# Fitting a nanobody to a DUF4287 domain

How does a binder grip a surface where greasy side chains sit among polar and charged ones? The site here, on a DUF4287 domain-containing protein from Bacteroidota, mixes phenylalanine and leucine with threonine, lysine and glutamate across helices and a loop. A nanobody has to cover the nonpolar parts without stranding polar groups away from water.

Target: MSFQAYLDNIEKNTGKSPADFVKLAEEKGFAEKGKIKPTVKATEITNWLKETFALGHGHAMAMYAYIKGKRE

Starting nanobody: QVQLVESGGGLVQAGGSLRLSCAASGRTSSIVSVGWFRQAPGKERDIVAAINWNGGNTYYADSVKGRFTISRDNAKNTVYLQMNSLKPEDTAVYYCNAKYWDDSRGRLLESWGQGTQVTVSS

Folding the sequences together gives this model.
Amino acid sequence: MSFQAYLDNIEKNTGKSPADFVKLAEEKGFAEKGKIKPTVKATEITNWLKETFALGHGHAMAMYAYIKGKRE
Amino acid sequence: QVQLVESGGGLVQAGGSLRLSCAASGRTSSIVSVGWFRQAPGKERDIVAAINWNGGNTYYADSVKGRFTISRDNAKNTVYLQMNSLKPEDTAVYYCNAKYWDDSRGRLLESWGQGTQVTVSS
């Protein structure tokens, strides 16, 4: 499944866009001004995504990459 | 703004089954996901399972995979946890939790139910 296909599937299943997830990560304290804080581990974010939104591992990794700055 | 009522807990023998229900009311169209958490005496509240509200994708803690099934009936705004092959280690208070979007503030909020006791005797 492609990166964009993961993101599209997440939006379909959760009703939230990738931009919404960036905002949620900032509210959670994982990111600031569009950058993940240096003290936050990838597994903290991916576990949060899996547990909070019931995402699969591939979906959580794709959304983590998006939050980190990947767009394509 | 989202209210949750759990039911279905009780006492059951090891190896038995229970089905928990979580009925949601209020701003249910804003719900993103519903999960079950449990808290055993002297322990922290841990996630058991979660389901996304619209897409139906599921998450399970390793300790319950293959034994518990989370499902939803969106017409009734209700989420179920089918618990099979219960073990004494599953004894806990089980809490329903909803994550929902507050568009007016652009925030993710959560609501908790009051909890339902599950006791598994050996």
């Amino acid at each position: 499944m492609s990166f964009q296909a993961y993101l599209d599937n997440i939006e379909k299943n959760t009703g939230k866009s990738p931009a919404d997830f960036v905002k949620l990560a900032e509210e959670k304290g994982f990111a600031e001004k569009g950058k993940i804080k240096p003290t936050v581990k990838a597994t903290e974010i991916t576990n949060w995504l899996k547990e909070t939104f019931a995402l699969g591992h591939g979906h959580a990794m794709a959304m983590y990459a998006y939050i980190k700055g990947k767009r394509e | 703004q989202v209210q949750l009522v759990e039911s279905g807990g009780g006492l059951v023998q090891a190896g038995g089954s229970l089905r928990l229900s979580c009925a949601a009311s209020g701003r249910t169209s804003s719900i993103v996901s519903v999960g079950w958490f449990r808290q055993a005496p002297g322990k922290e509240r841990d996630i058991v399972a979660a389901i996304n509200w619209n897409g139906g994708n599921t998450y399970y803690a390793d300790s319950v995979k293959g034994r518990f099934t989370i499902s939803r009936d969106n017409a009734k705004n209700t989420v179920y946890l089918q618990m099979n092959s219960l073990k004494p280690e599953d004894t806990a208070v089980y809490y329903c939790n909803a994550k929902y979007w507050d568009d007016s503030r652009g925030r993710l909020l959560e609501s908790w139910g009051q909890g339902t006791q599950v006791t598994v005797s050996s």

All structures are computed, and each mutation's effect is inferred from those predictions rather than measured. Numbering runs sequentially along each chain, not by an antibody scheme. Mutations are always in the nanobody, and each step is compared with the parent sequence, the best design so far.

Step 1. What does I51A/N52S/Y59I/K99L do across CDR2 and CDR3? Result: It is expected to reduce affinity sharply. In the parent, N52 rests on target N13, Y59 on target K50 and E51, and K99 on target T52. The variant has no reliable docking position, and the four mutations cannot be judged separately.

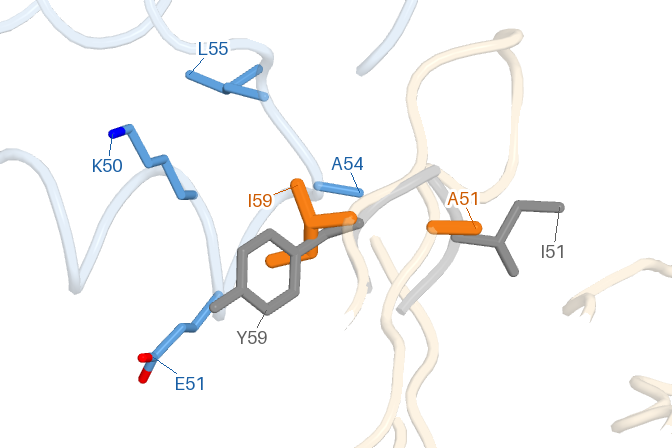
Y59I and I51A, overlaid on the parent pose near target K50, E51 and A54, with old side chains gray, new ones orange and target residues blue. Here and below, any dashes link polar atoms that lie close in one sampled model; a bond that most other predictions lack is treated as absent in the text.

Step 2. How does R107V in CDR3 fare? Result: The variant is predicted to bind far more weakly. R107 only grazes target E27, yet with valine no convincing complex forms. Losing a positive charge near that glutamate may be the cause.

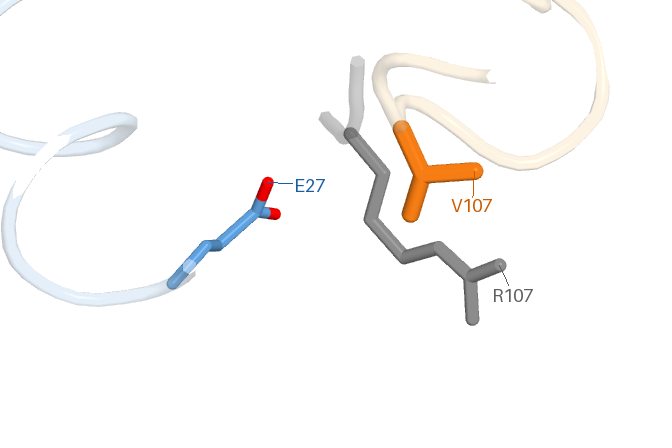
R107V, overlaid on the parent pose beside target E27.

Step 3. What comes of V32I/N52L/N57G/G106S, spanning all three CDRs? Result: It is expected to enhance affinity, and becomes the parent. L52 trades asparagine's contact with target N13 for T14 and F53, while I32 keeps F53 but leaves T14. Positions 57 and 106 stay peripheral. Nanobody N54 gains a hydrogen bond to the target's N13 backbone, and F37 meets target E51. Meanwhile Y59, W101 and L108 lose target E51, K16 and F53, respectively. Leucine against an aromatic ring is a plausible gain, though no mutation is tested alone.

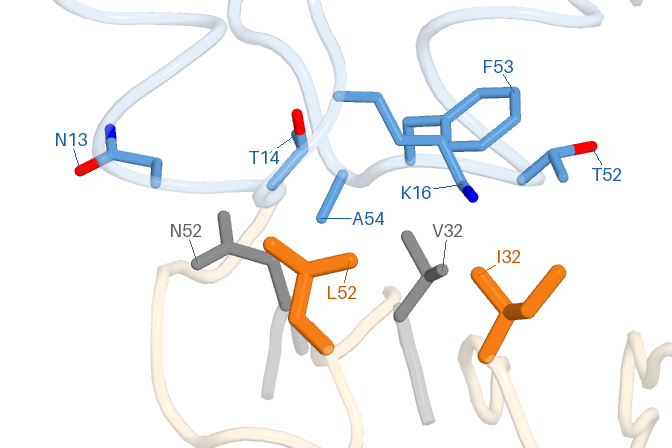
N52L and V32I with target N13, T14 and F53.

Step 4. What about K99S/L108R in CDR3? Result: The pair is computed to be highly unfavorable. Parent K99 lies against target T52, and L108 skims target W48 and T52. Shortening one and charging the other leaves no dependable pose, and either could be responsible.

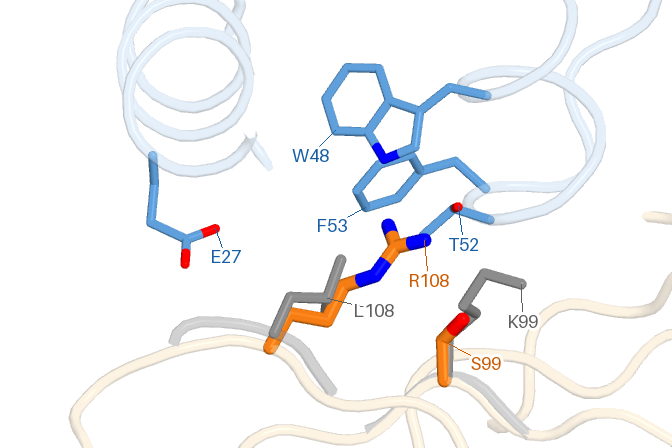
L108R and K99S, overlaid on the parent pose near target W48, T52 and F53.

Step 5. What happens with G57S in CDR2? Result: The design is predicted to bind more weakly. Glycine brushes target A54, and serine also brushes N13, but nanobody N54 loses its hydrogen bond to the N13 backbone. Glycine may allow a loop shape that positions this bond.

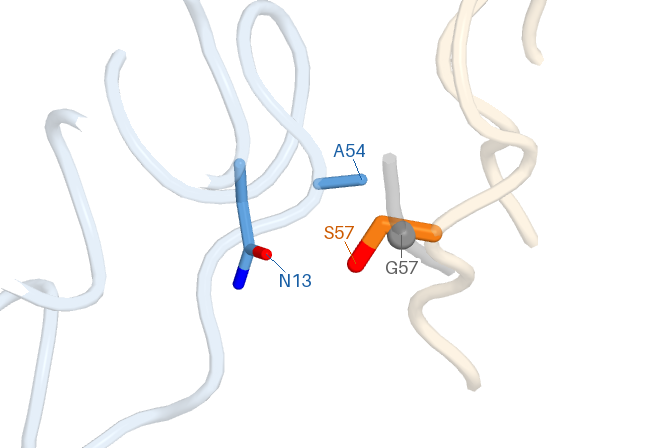
G57S beside target N13 and A54.

Step 6. How does CDR2 respond to N54D/G56F? Result: Affinity is expected to fall steeply. Neither new residue holds a steady contact, so the bond to target N13 disappears, although L52 picks up target A54. Aspartate lacks asparagine's side-chain hydrogen-bond donor, and phenylalanine may distort the turn.

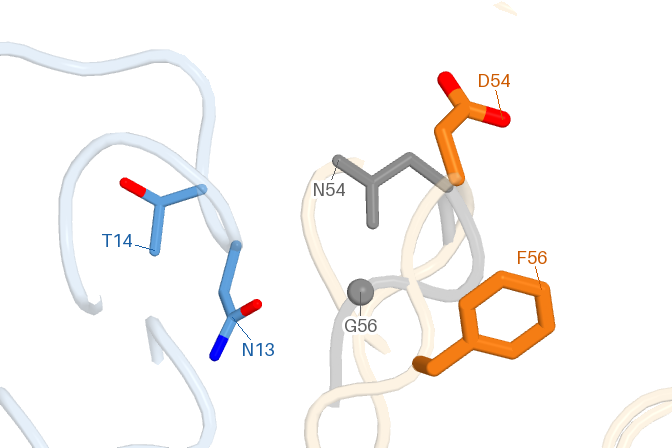
N54D and G56F near target N13 and T14.

Step 7. What does K99N do in CDR3? Result: It is computed to be strongly unfavorable. Asparagine still touches target T52, but over in CDR2, N54 loses its bond to target N13. Lysine's reach or charge may help seat the whole nanobody.

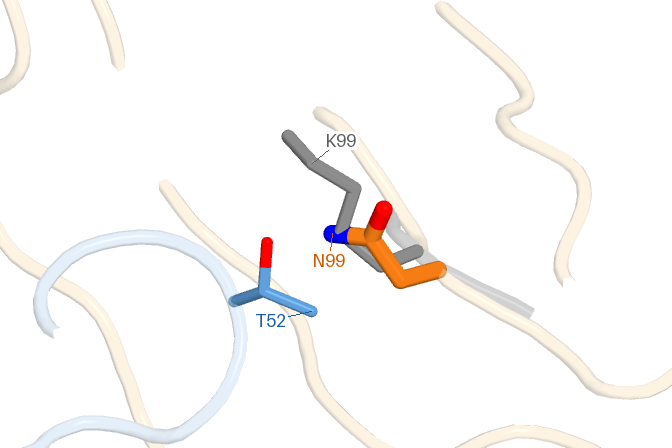
K99N beside target T52.

Step 8. And G56T in CDR2? Result: This mutation is expected to reduce affinity. Where glycine hardly touches target N13, threonine presses against it and hydrogen-bonds to its backbone. These added contacts do not explain the outcome; a branched residue may strain the turn.

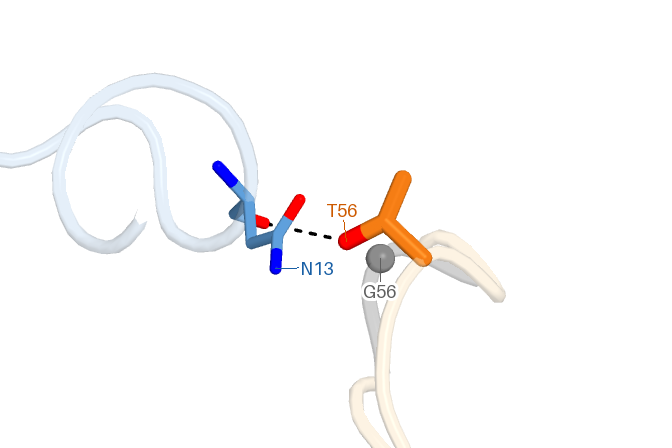
G56T beside target N13.

Step 9. Where does A50F/Y59I in CDR2 lead? Result: The variant is predicted to bind much more weakly. Parent A50 sits just off target K50, E51 and A54, while Y59 now covers target K50 and A54. No credible pose remains, perhaps through crowding at position 50, loss of the tyrosine ring, or both.

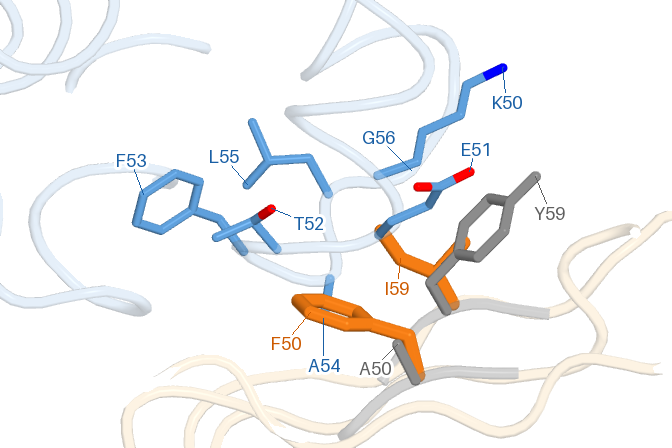
Y59I and A50F, overlaid on the parent pose near target K50, E51 and A54.

Step 10. What is the effect of T58V in CDR2? Result: It is computed to be favorable and is carried forward. Swapping a hydroxyl for a methyl preserves the branched shape, and both residues only graze target A54. The contacts offer no explanation for the gain.

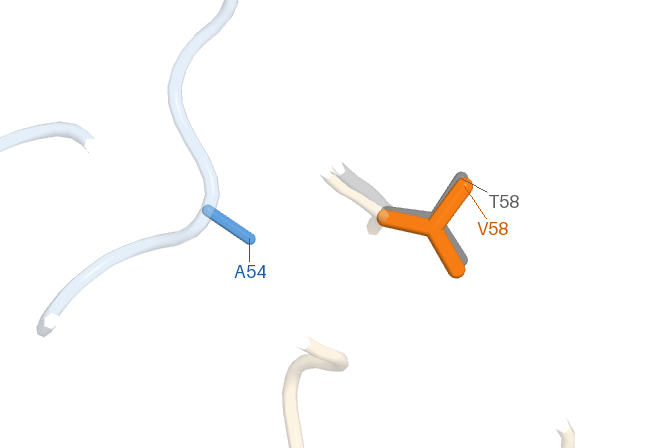
T58V beside target A54.

Step 11. How does S33Y/V58F in CDR1 and CDR2 perform? Result: A large loss of affinity is expected. Parent S33 hydrogen-bonds to the target's T52 backbone, and V58 lies at the interface's edge. With both rings added, the docking becomes uncertain. Tyrosine is probably too long to reproduce serine's bond, though V58F may contribute.

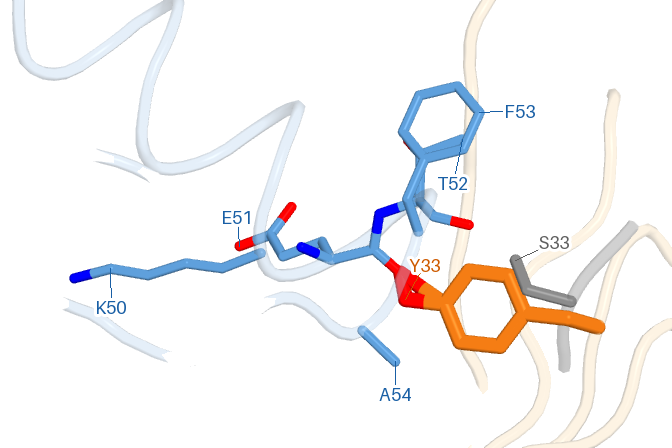
S33Y near target E51, T52 and F53.

Step 12. What follows from L52N/Y59Q in CDR2? Result: The combination is computed to be very unfavorable, with no trustworthy pose. Polar amides replace the leucine on target T14 and F53 and the tyrosine on target K50 and A54. The starting design docks with N52, so that residue alone need not prevent docking.

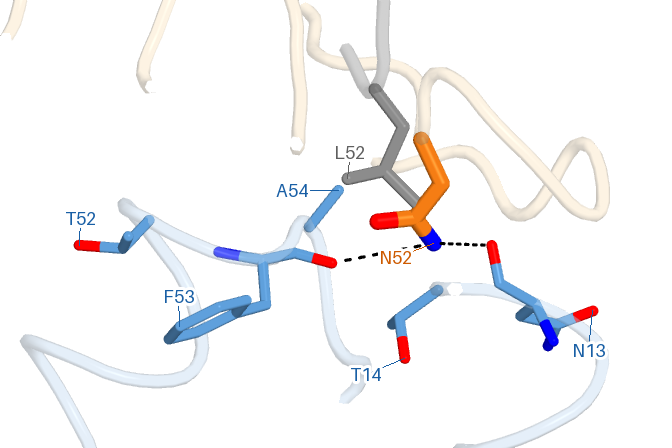
L52N near target N13, T14 and F53.

Step 13. What about A50L/G57D/K99R/S106N in CDR2 and CDR3? Result: It is predicted to bind far more weakly. Of the four parent residues, only K99 makes a firm contact, with target T52. Every replacement is larger, and the variant finds no reliable pose. Arginine keeps the charge, but its own effect is hidden among the others.

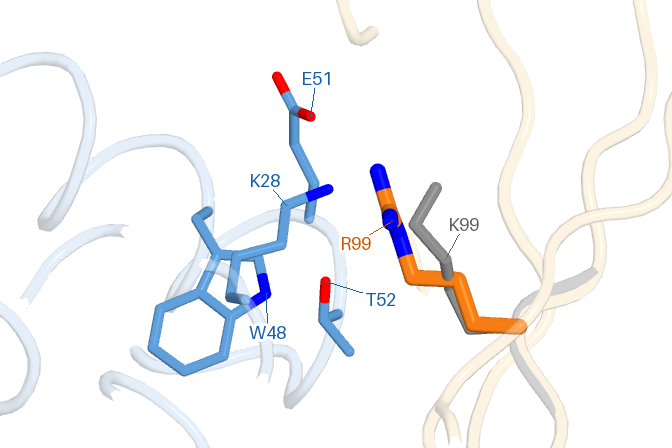
K99R, overlaid on the parent pose near target W48, E51 and T52.

Step 14. How does L108Y in CDR3 compare? Result: It is expected to reduce affinity greatly. Leucine now rests on target L24, whereas tyrosine lies against target K28 and T52, and nanobody W101 gains target E27. The larger ring seems to give up a well-matched nonpolar contact for more polar neighbors.

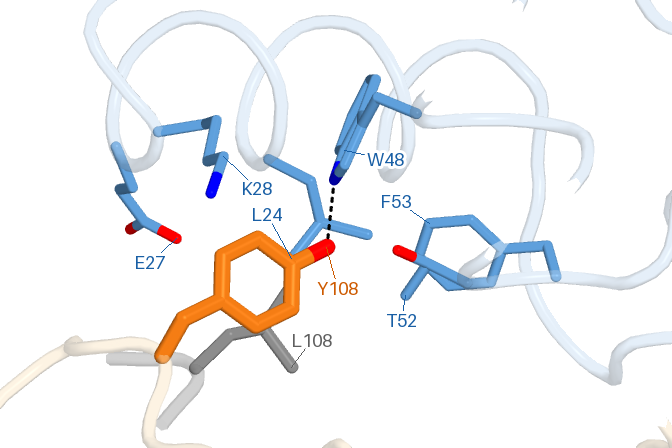
L108Y among target L24, K28 and T52.

Step 15. What does D103S/L108I do in CDR3? Result: The design is predicted to bind more tightly and becomes the parent. I108 keeps target L24 and adds T52 and F53, while position 103 has no steady contact before or after. Isoleucine's branching plausibly fits this patch better, but removing aspartate's charge could also matter.

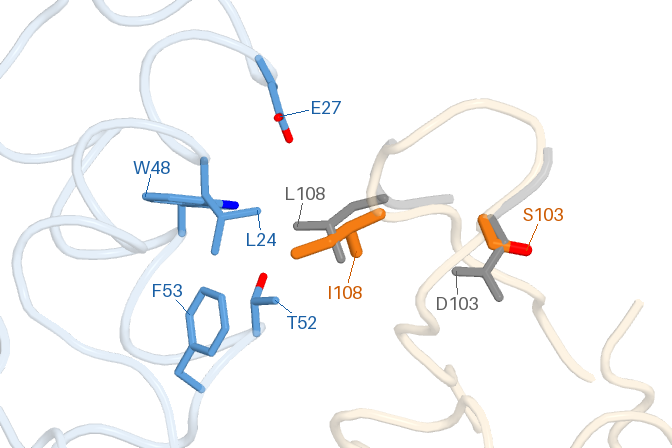
L108I and D103S, with target L24, T52 and F53.

Step 16. What comes of I32W/L52P/N54F/K99R across the three CDRs? Result: It is computed to be severely unfavorable, leaving no convincing complex. The mutations replace I32 and L52 on target F53, N54 at the target's N13 backbone, and K99 on target T52. Added bulk, a constrained proline and a lost hydrogen bond are all possible causes.

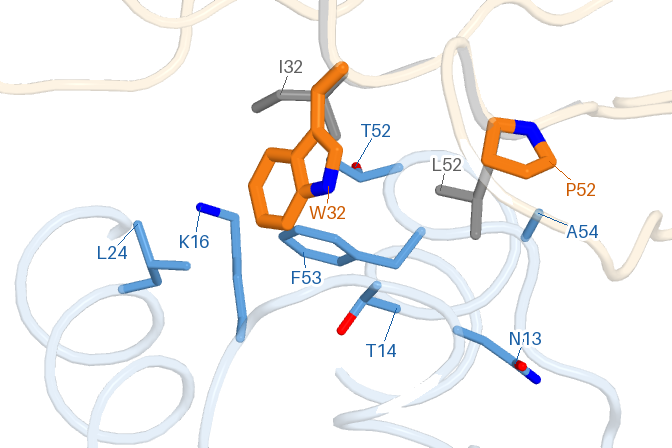
I32W and L52P, overlaid on the parent pose near target T14 and F53.

Step 17. What does Y59K do in CDR2? Result: Much weaker binding is predicted. Tyrosine lies across target K50 and A54, and with lysine the pose is no longer dependable. This single mutation suggests that the broad ring matters, as do the other variants at 59, and a positive charge beside target K50 may add to the cost.

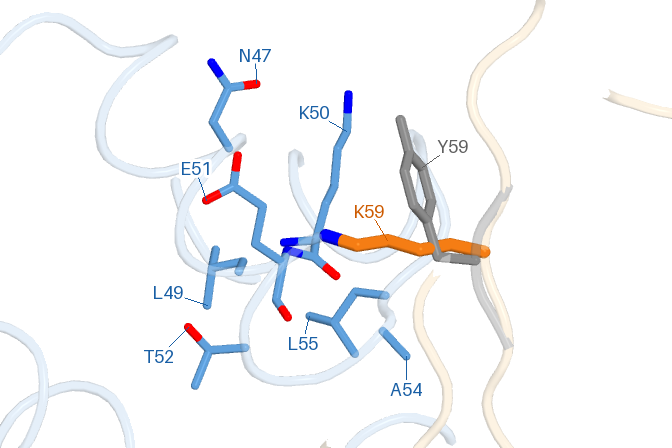
Y59K, overlaid on the parent pose near target K50, E51 and A54.

The best design comes from step 15 and carries V32I/N52L/N57G/T58V/D103S/G106S/L108I. It has a confidently modelled interface and is predicted to bind far more tightly than the start.

Final nanobody: QVQLVESGGGLVQAGGSLRLSCAASGRTSSIISVGWFRQAPGKERDIVAAILWNGGGVYYADSVKGRFTISRDNAKNTVYLQMNSLKPEDTAVYYCNAKYWDSSRSRILESWGQGTQVTVSS

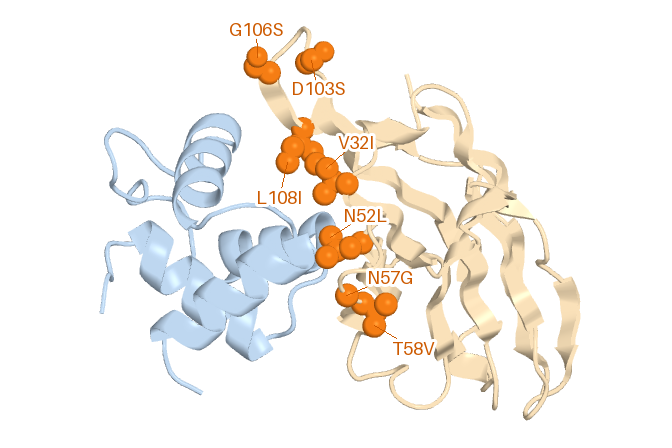
The final complex, with the target pale blue, the nanobody pale orange and side chains that differ from the start as orange spheres.

So what does this target want? The predictions favor medium-sized aliphatic side chains around its F53: nanobody I32, L52 and I108, with the last two also reaching target T14 and L24, respectively. They favor polar partners for the target's backbone, with S33 bonding to T52, N54 to N13 and, in the final model, R107 to E27. Nanobody Y59 supplies a ring over target K50 and A54, K99 a long chain against target T52, and framework F37 and I47 cover target E51.

Away from the main contacts, the predictions favor glycine at nanobody positions 56 and 57 and valine at 58. They disfavor replacing Y59, K99 or R107, or putting tyrosine at 108. Extra bulk at 32, 33 or 50 also looks risky, though it is tested only in combinations.